# Reshaping a minibinder against an archaeal RNA phosphodiesterase

An arginine at the very start of the target's chain marked this site, its positive charge held between aspartates of a 63-residue helical minibinder. The target was the RNA 2',3'-cyclic phosphodiesterase of Archaeoglobus fulgidus. All structures and outcomes here were model predictions, not experimental results.

Target sequence: MRLFVAVDVDDSIREKVKPILKELSGVSGVKAVEPENLHITLLFLGEVGEEKLARIEERLSEVTFQPFKISFEGVGAFPNPGSPRVVWIGVKEEGELTRLANSVYEKLKKLGFRRDKDFKAHLTVGRVKRKNPEVADIVRKYSSESFGEMEVRDFRLKQSILTPKGPIYKDLRVFE

Starting binder: QSTEEEEDAGAAELKAALRELGVTDDEEVDDFIFNHVDDFMYFVLNGDLDDAIEAFEQWRAAQ

A model of the two together, with the target as the first chain:
Amino acid sequence: MRLFVAVDVDDSIREKVKPILKELSGVSGVKAVEPENLHITLLFLGEVGEEKLARIEERLSEVTFQPFKISFEGVGAFPNPGSPRVVWIGVKEEGELTRLANSVYEKLKKLGFRRDKDFKAHLTVGRVKRKNPEVADIVRKYSSESFGEMEVRDFRLKQSILTPKGPIYKDLRVFE
Amino acid sequence: QSTEEEEDAGAAELKAALRELGVTDDEEVDDFIFNHVDDFMYFVLNGDLDDAIEAFEQWRAAQ
Repeated sequence: MRLFVAVDVDDSIREKVKPILKELSGVSGVKAVEPENLHITLLFLGEVGEEKLARIEERLSEVTFQPFKISFEGVGAFPNPGSPRVVWIGVKEEGELTRLANSVYEKLKKLGFRRDKDFKAHLTVGRVKRKNPEVADIVRKYSSESFGEMEVRDFRLKQSILTPKGPIYKDLRVFE
Repeated sequence: QSTEEEEDAGAAELKAALRELGVTDDEEVDDFIFNHVDDFMYFVLNGDLDDAIEAFEQWRAAQ
């Protein structure tokens, strides 16, 4: 089963992001993320045998944190706006989200899960199939736009199910 | 080396590996990358080619 650990956006952020999802959906070669699929990935686990699920859940239950605020600001593209694969919204935080992601990693690292890069929070809002200069225009238009703030109160172990048209996500467990 | 160069190299590596397994349609691999960019980027960032192959095969079987 393909697993990842994530924080979902709340309804307020989802509503504030919908206009840019609609704008991205109108760009040839771009597919917007479904509003219900909006999340911040803390750690991607890849393909995992089902026999490991109980141990992963046990390790994740050992992660502790107090609720904290994050905000959403600016639009960018990965690897860059001229040749994008992903369009994202920036996440601003004062280190609490990074500490949460690092705590998740440290618990799962003991089970052999690896991470080559330091955590950098982002909210993926679109995927790009073909180059389209409108992506760079959107990035510039929204480079400093605020999409609001939310409180992080939980994180989730999620399953990604690979379908012809993109992933389906299932929440396997919520951790507070 | 820029991230764009790393992605291009990663796509070429995945396509080459899949060709050895009998997958000769590069456009099919490009469709996988587009529909499951997070799985592809996991491979690019961590070098886990076996995971990328497995993700592609699961996606292909769902076609």

That arginine, target Arg2, shared the site with other basic residues and with the aromatic rings of target Phe44 and Phe78. Each round mutated the parent sequence, meaning the best design so far. Residues below belong to the binder unless marked as the target's.

## Round 1: Asp39→Glu

The Asp39→Glu variant was predicted to bind more tightly than the starting design, and became the parent sequence. In helix 3, Asp39 had formed a salt bridge with target Arg2. Glutamate kept it and also packed against target Arg2, Phe44 and Leu162. In this background, its extra methylene probably supplied useful reach.

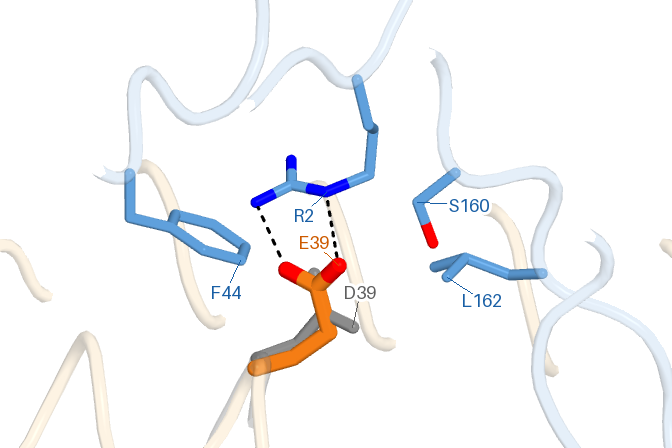
Asp39→Glu, with the old side chain in gray, the new in orange, and target Arg2, Phe44, Ser160 and Leu162 in blue. Only one of the repeated predictions is pictured each time, with dashes for its possible hydrogen bonds; only those that persist from model to model count as bonds in the text.

## Round 2: Gln1→Tyr

Built from the parent sequence, the Gln1→Tyr variant was modelled as the stronger binder and was kept. The N-terminal glutamine had lacked a lasting partner, whereas tyrosine lay against target Phe78 and Lys120. Its broad ring plausibly covered nonpolar surface there.

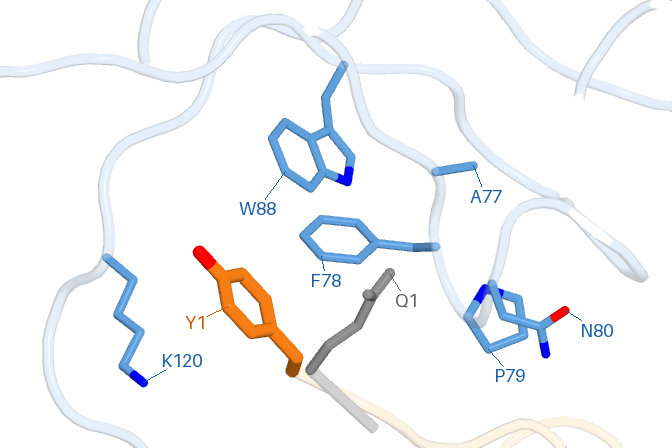
Gln1→Tyr, shown with target Phe78, Pro79, Trp88 and Lys120.

## Round 3: Glu39→Asp

Mutated by Glu39→Asp, the binder was expected to bind far less strongly, so the parent sequence stood. Glu39 had paired with target Arg2 and touched target Phe44 and Leu162; the aspartate variant could not be placed reliably. Shorter reach may have contributed, but no contacts were available to explain so large a drop.

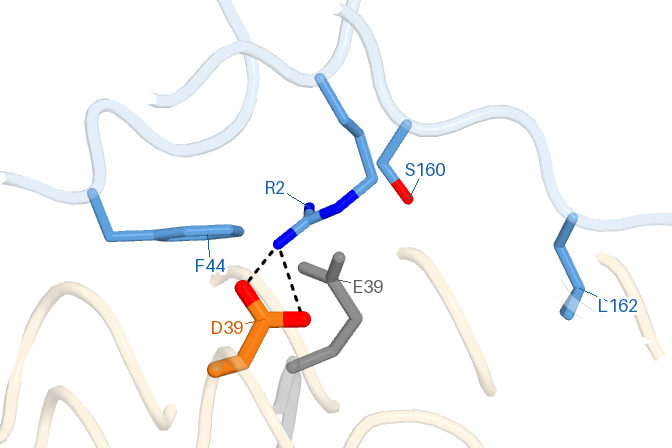
Glu39→Asp, shown with target Arg2, Phe44, Ser160 and Leu162.

## Round 4: Phe34→Leu

For Phe34→Leu, the computed call was far worse, and phenylalanine stayed. From helix 2, Phe34 had nestled against target Lys31, Arg127, Val128 and Lys129, with a backbone hydrogen bond to that arginine. The leucine variant had no dependable binding geometry. Perhaps the long stems of those basic residues suited a flat ring better than a smaller, branched group.

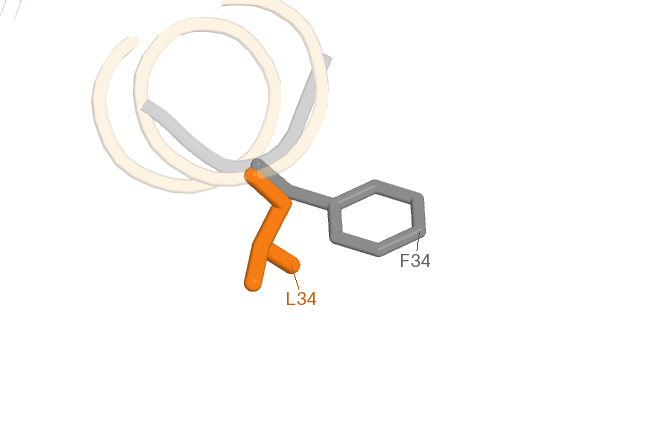
Phe34→Leu, with the old binder laid onto the new pose.

## Round 5: Glu7→Trp

Judged against the parent sequence, Glu7→Trp conferred improved predicted binding and was adopted. In helix 1, Glu7 had touched target Pro79 and formed a salt bridge with target Arg85. Tryptophan instead rested on target Phe78 and Arg85, suggesting that an indole beside a ring and a cation outweighed the ion pair. Elsewhere, Ser2 reached target Phe78, while Phe40 left target Arg85.

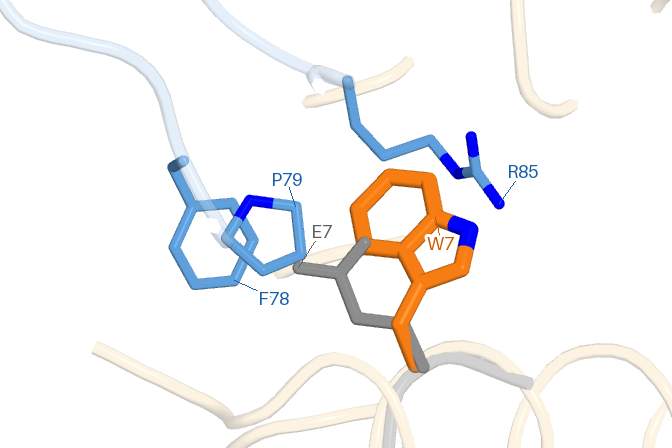
Glu7→Trp, shown with target Phe78, Pro79 and Arg85.

## Round 6: Tyr42→Asn, Glu54→Ser, Gln63→Lys

Swapping in Tyr42→Asn, Glu54→Ser and Gln63→Lys left a slightly stronger predicted binder, and all three were carried forward. Asn42 in helix 3 retained target Phe44 but gave up target Leu45 and Gly46. Ser54 in helix 4 only grazed the target and removed a negative charge near target Glu47, possibly easing repulsion. Terminal Lys63 touched target Pro164, as glutamine had. No mutation could be credited separately.

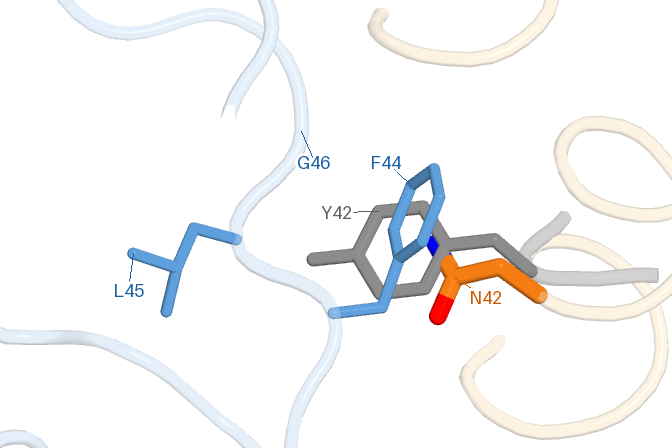
Tyr42→Asn, shown with target Phe44, Leu45 and Gly46.

## Round 7: Asn35→Glu

The Asn35→Glu variant was predicted to bind about as well as the parent sequence and was not kept. This helix 2 position still touched target Lys165 and gained salt bridges to target Lys31 and Arg127. However, Asp38 lost its hydrogen bond to target Tyr169, and Glu39 lost some packing. Those losses, or the cost of desolvating a charge, may have cancelled the gain.

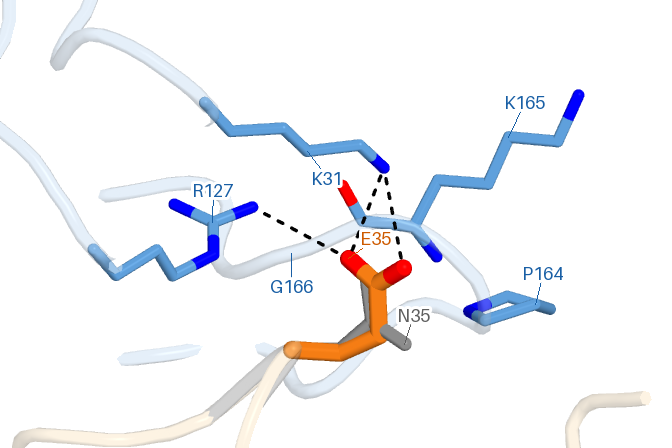
Asn35→Glu, shown with target Lys31, Arg127, Pro164 and Lys165.

## Round 8: Tyr1→Gly, Asp30→Glu, Glu39→Asp

The variant built with Tyr1→Gly, Asp30→Glu and Glu39→Asp was modelled as slightly stronger and became the parent sequence. Gly1 let go of target Phe78. In helix 2, Glu30 formed a salt bridge with target Arg85, where aspartate had made no stable contact. Asp39 kept its bridge to target Arg2 and touched target Phe44, but not target Leu162. The contrast with round 3 suggested that the cost of aspartate depended on the surrounding sequence.

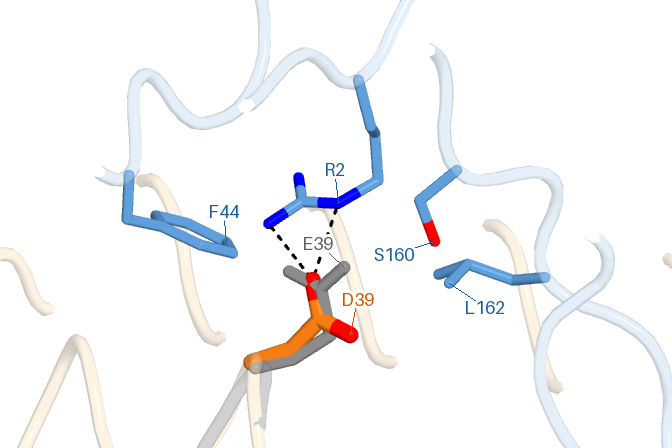
Glu39→Asp, shown with target Arg2, Phe44, Ser160 and Leu162.

## Round 9: Met41→Val

With Met41→Val, the binder was expected to bind about as strongly, and methionine stayed. Both side chains reached from helix 3 to target Phe78, so a smaller hydrophobic group apparently sufficed.

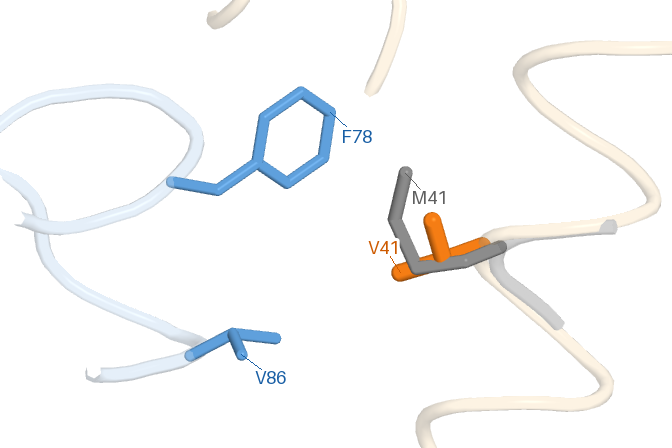
Met41→Val, shown with target Phe78 and Val86.

## Round 10: Glu30→Gly

For Glu30→Gly, the computed call was slightly worse, and glutamate was retained. Glycine lost the salt bridge to target Arg85 and offered nothing in its place. Either that loss or glycine's low helix propensity could have caused the small decline.

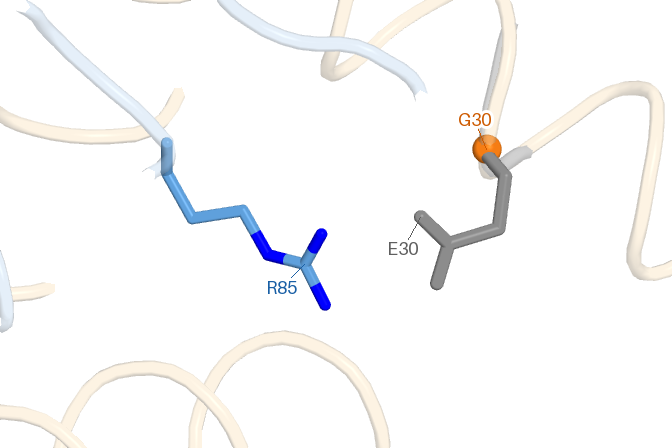
Glu30→Gly, shown with target Arg85.

## Round 11: Ala55→Tyr

Against the parent sequence, Ala55→Tyr conferred greatly diminished predicted binding and was discarded. Ala55 in helix 4 had only brushed target Arg2 and Leu162. Tyrosine pressed against both, but His36 lost target Leu162 and Asn35 lost target Lys165. The bulky ring probably crowded a region that already fitted.

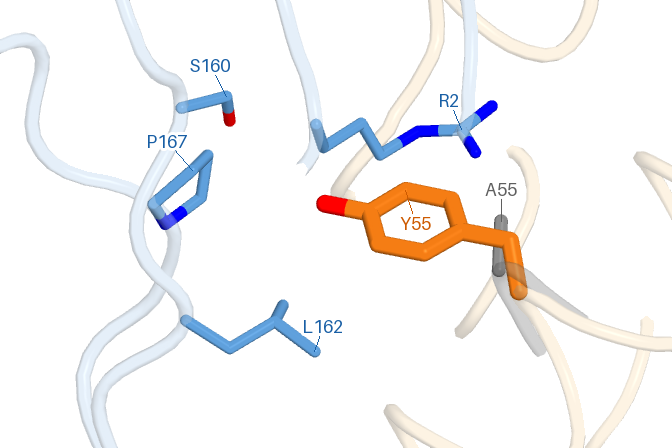
Ala55→Tyr, shown with target Arg2, Ser160, Leu162 and Pro167.

## Round 12: Ser2→Ile

Swapping in Ser2→Ile gave a slightly stronger predicted binder, which became the parent sequence. Ser2, in the N-terminal loop, had no persistent contact by this stage; isoleucine set a hydrophobic group against target Phe78. Thr3 and Trp7 both left that ring, and Glu4 lost its hydrogen bond to target Asn80, which may have limited the benefit.

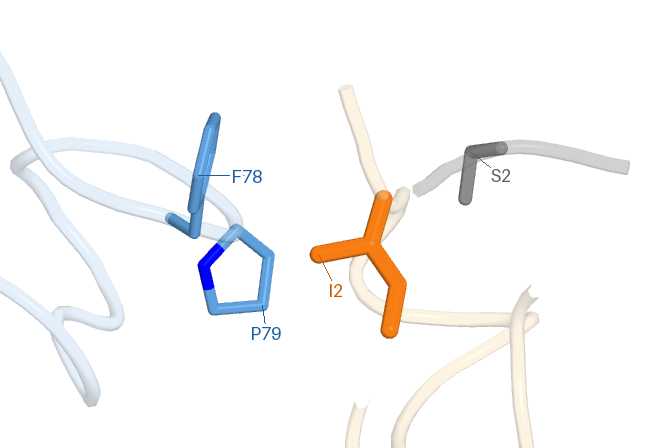
Ser2→Ile, shown with target Phe78 and Pro79 and the old binder laid onto the new pose.

## Round 13: Gly1→Trp, Trp7→Tyr, Asn46→Tyr

The variant with Gly1→Trp, Trp7→Tyr and Asn46→Tyr was predicted to bind far less tightly and was dropped. Where glycine had skimmed target Phe78, Trp1 spread across target Phe78, Val86, Trp88, Lys120 and His122. Tyr7 kept target Arg85 and exchanged target Pro79 for Phe78. In helix 3, Tyr46 traded a hydrogen bond to the backbone of target Asp116 for packing against target Phe44, Arg114 and Arg115. Glu4 and Asn35 also lost hydrogen bonds. The added bulk may have disturbed the polar fit, though no single cause was isolated.

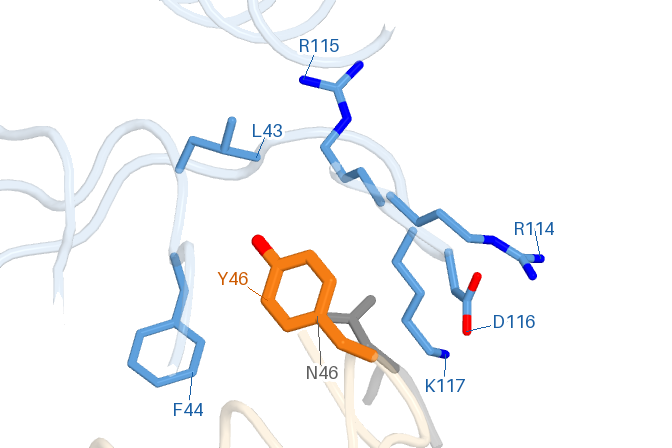
Asn46→Tyr, shown with target Phe44, Arg114, Arg115 and Asp116.

## Round 14: His36→Ile, Asp39→Glu, Leu45→Glu

Built with His36→Ile, Asp39→Glu and Leu45→Glu, this variant was modelled as neither stronger nor weaker, and the parent sequence stood. Loop residue 36 kept target Leu162 and Gly166 but lost target Pro167 and a hydrogen bond to the backbone of target Thr163. Glu39 regained its wider packing, and Glu45 in helix 3 touched target Lys117, as leucine had. Gains and losses may have balanced.

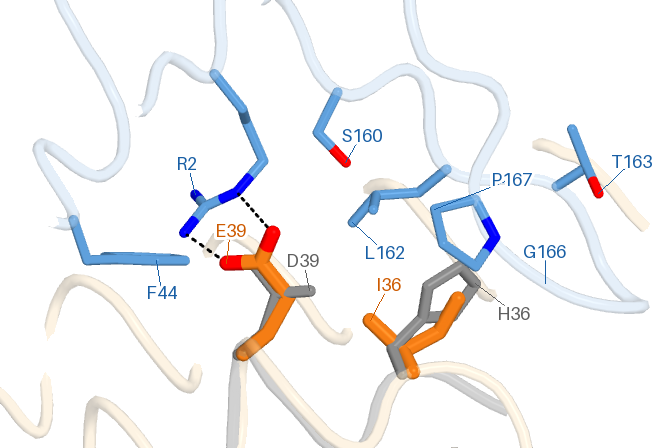
His36→Ile and Asp39→Glu, shown with target Arg2, Phe44, Leu162, Thr163 and Pro167.

## Round 15: Asp26→Glu, His36→Gln, Asp39→Glu

Mutated by Asp26→Glu, His36→Gln and Asp39→Glu, the binder was expected to bind about as strongly, and none was kept. Position 26 in helix 2 had no steady partner before or after. Gln36 preserved the hydrogen bond to target Thr163 but lost target Pro167, while Glu39 again reached target Leu162. The extra packing brought no evident net advantage in this combination.

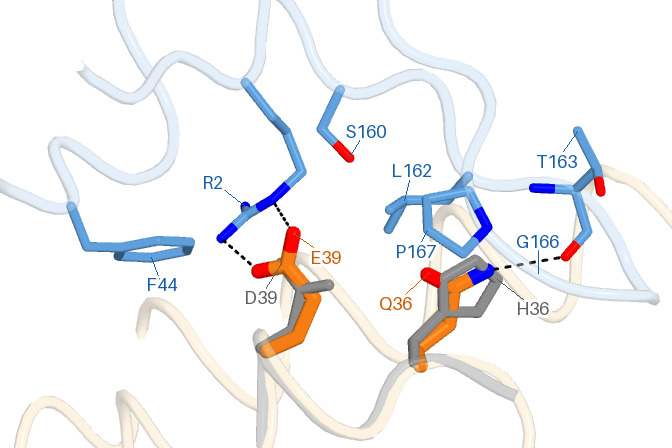
His36→Gln and Asp39→Glu, shown with target Arg2, Phe44, Leu162, Thr163 and Pro167.

## What the predictions favored

The best design overall came from round 12 and was predicted to bind far better than the start, with a confidently modelled interface. It carried Gln1→Gly, Ser2→Ile, Glu7→Trp, Asp30→Glu, Tyr42→Asn, Glu54→Ser and Gln63→Lys.

Final binder: GITEEEWDAGAAELKAALRELGVTDDEEVEDFIFNHVDDFMNFVLNGDLDDAISAFEQWRAAK

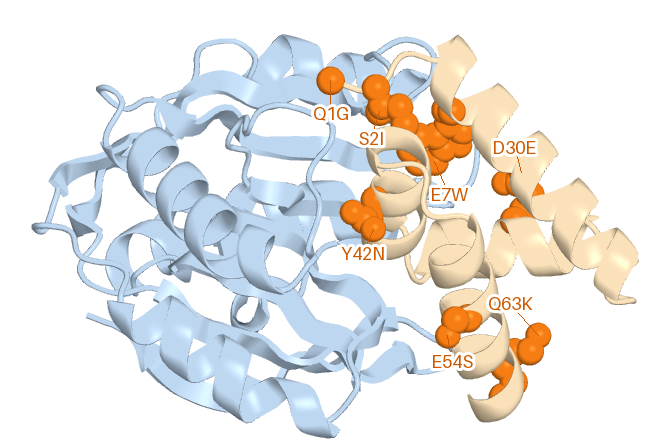
The whole final complex, with the target pale blue, the binder pale orange and side chains that differ from the start as orange spheres.

The predictions favored an aromatic ring at position 34 against target Lys31 and Arg127 to Lys129. They also favored hydrophobic cover around target Phe78, Pro79 and Arg85, supplied by Ile2, Trp7 and either methionine or valine at 41.

Acidic side chains matched the basic surface: position 30 met target Arg85, 31 met target Lys129, and 39 and 51 met target Arg2, although 31 and 51 were never varied. Glutamate outperformed aspartate at 39 when changed alone, but either served in combinations. Asn35, His36, Asn46 and Trp59 hydrogen-bonded to the target's backbone, though 35 and 36 tolerated replacement.

The models disfavored leucine at 34, tyrosine at 55, the combined aromatic mutations at 1, 7 and 46, and, mildly, glycine at 30. A new contact was best judged alongside whatever it displaced.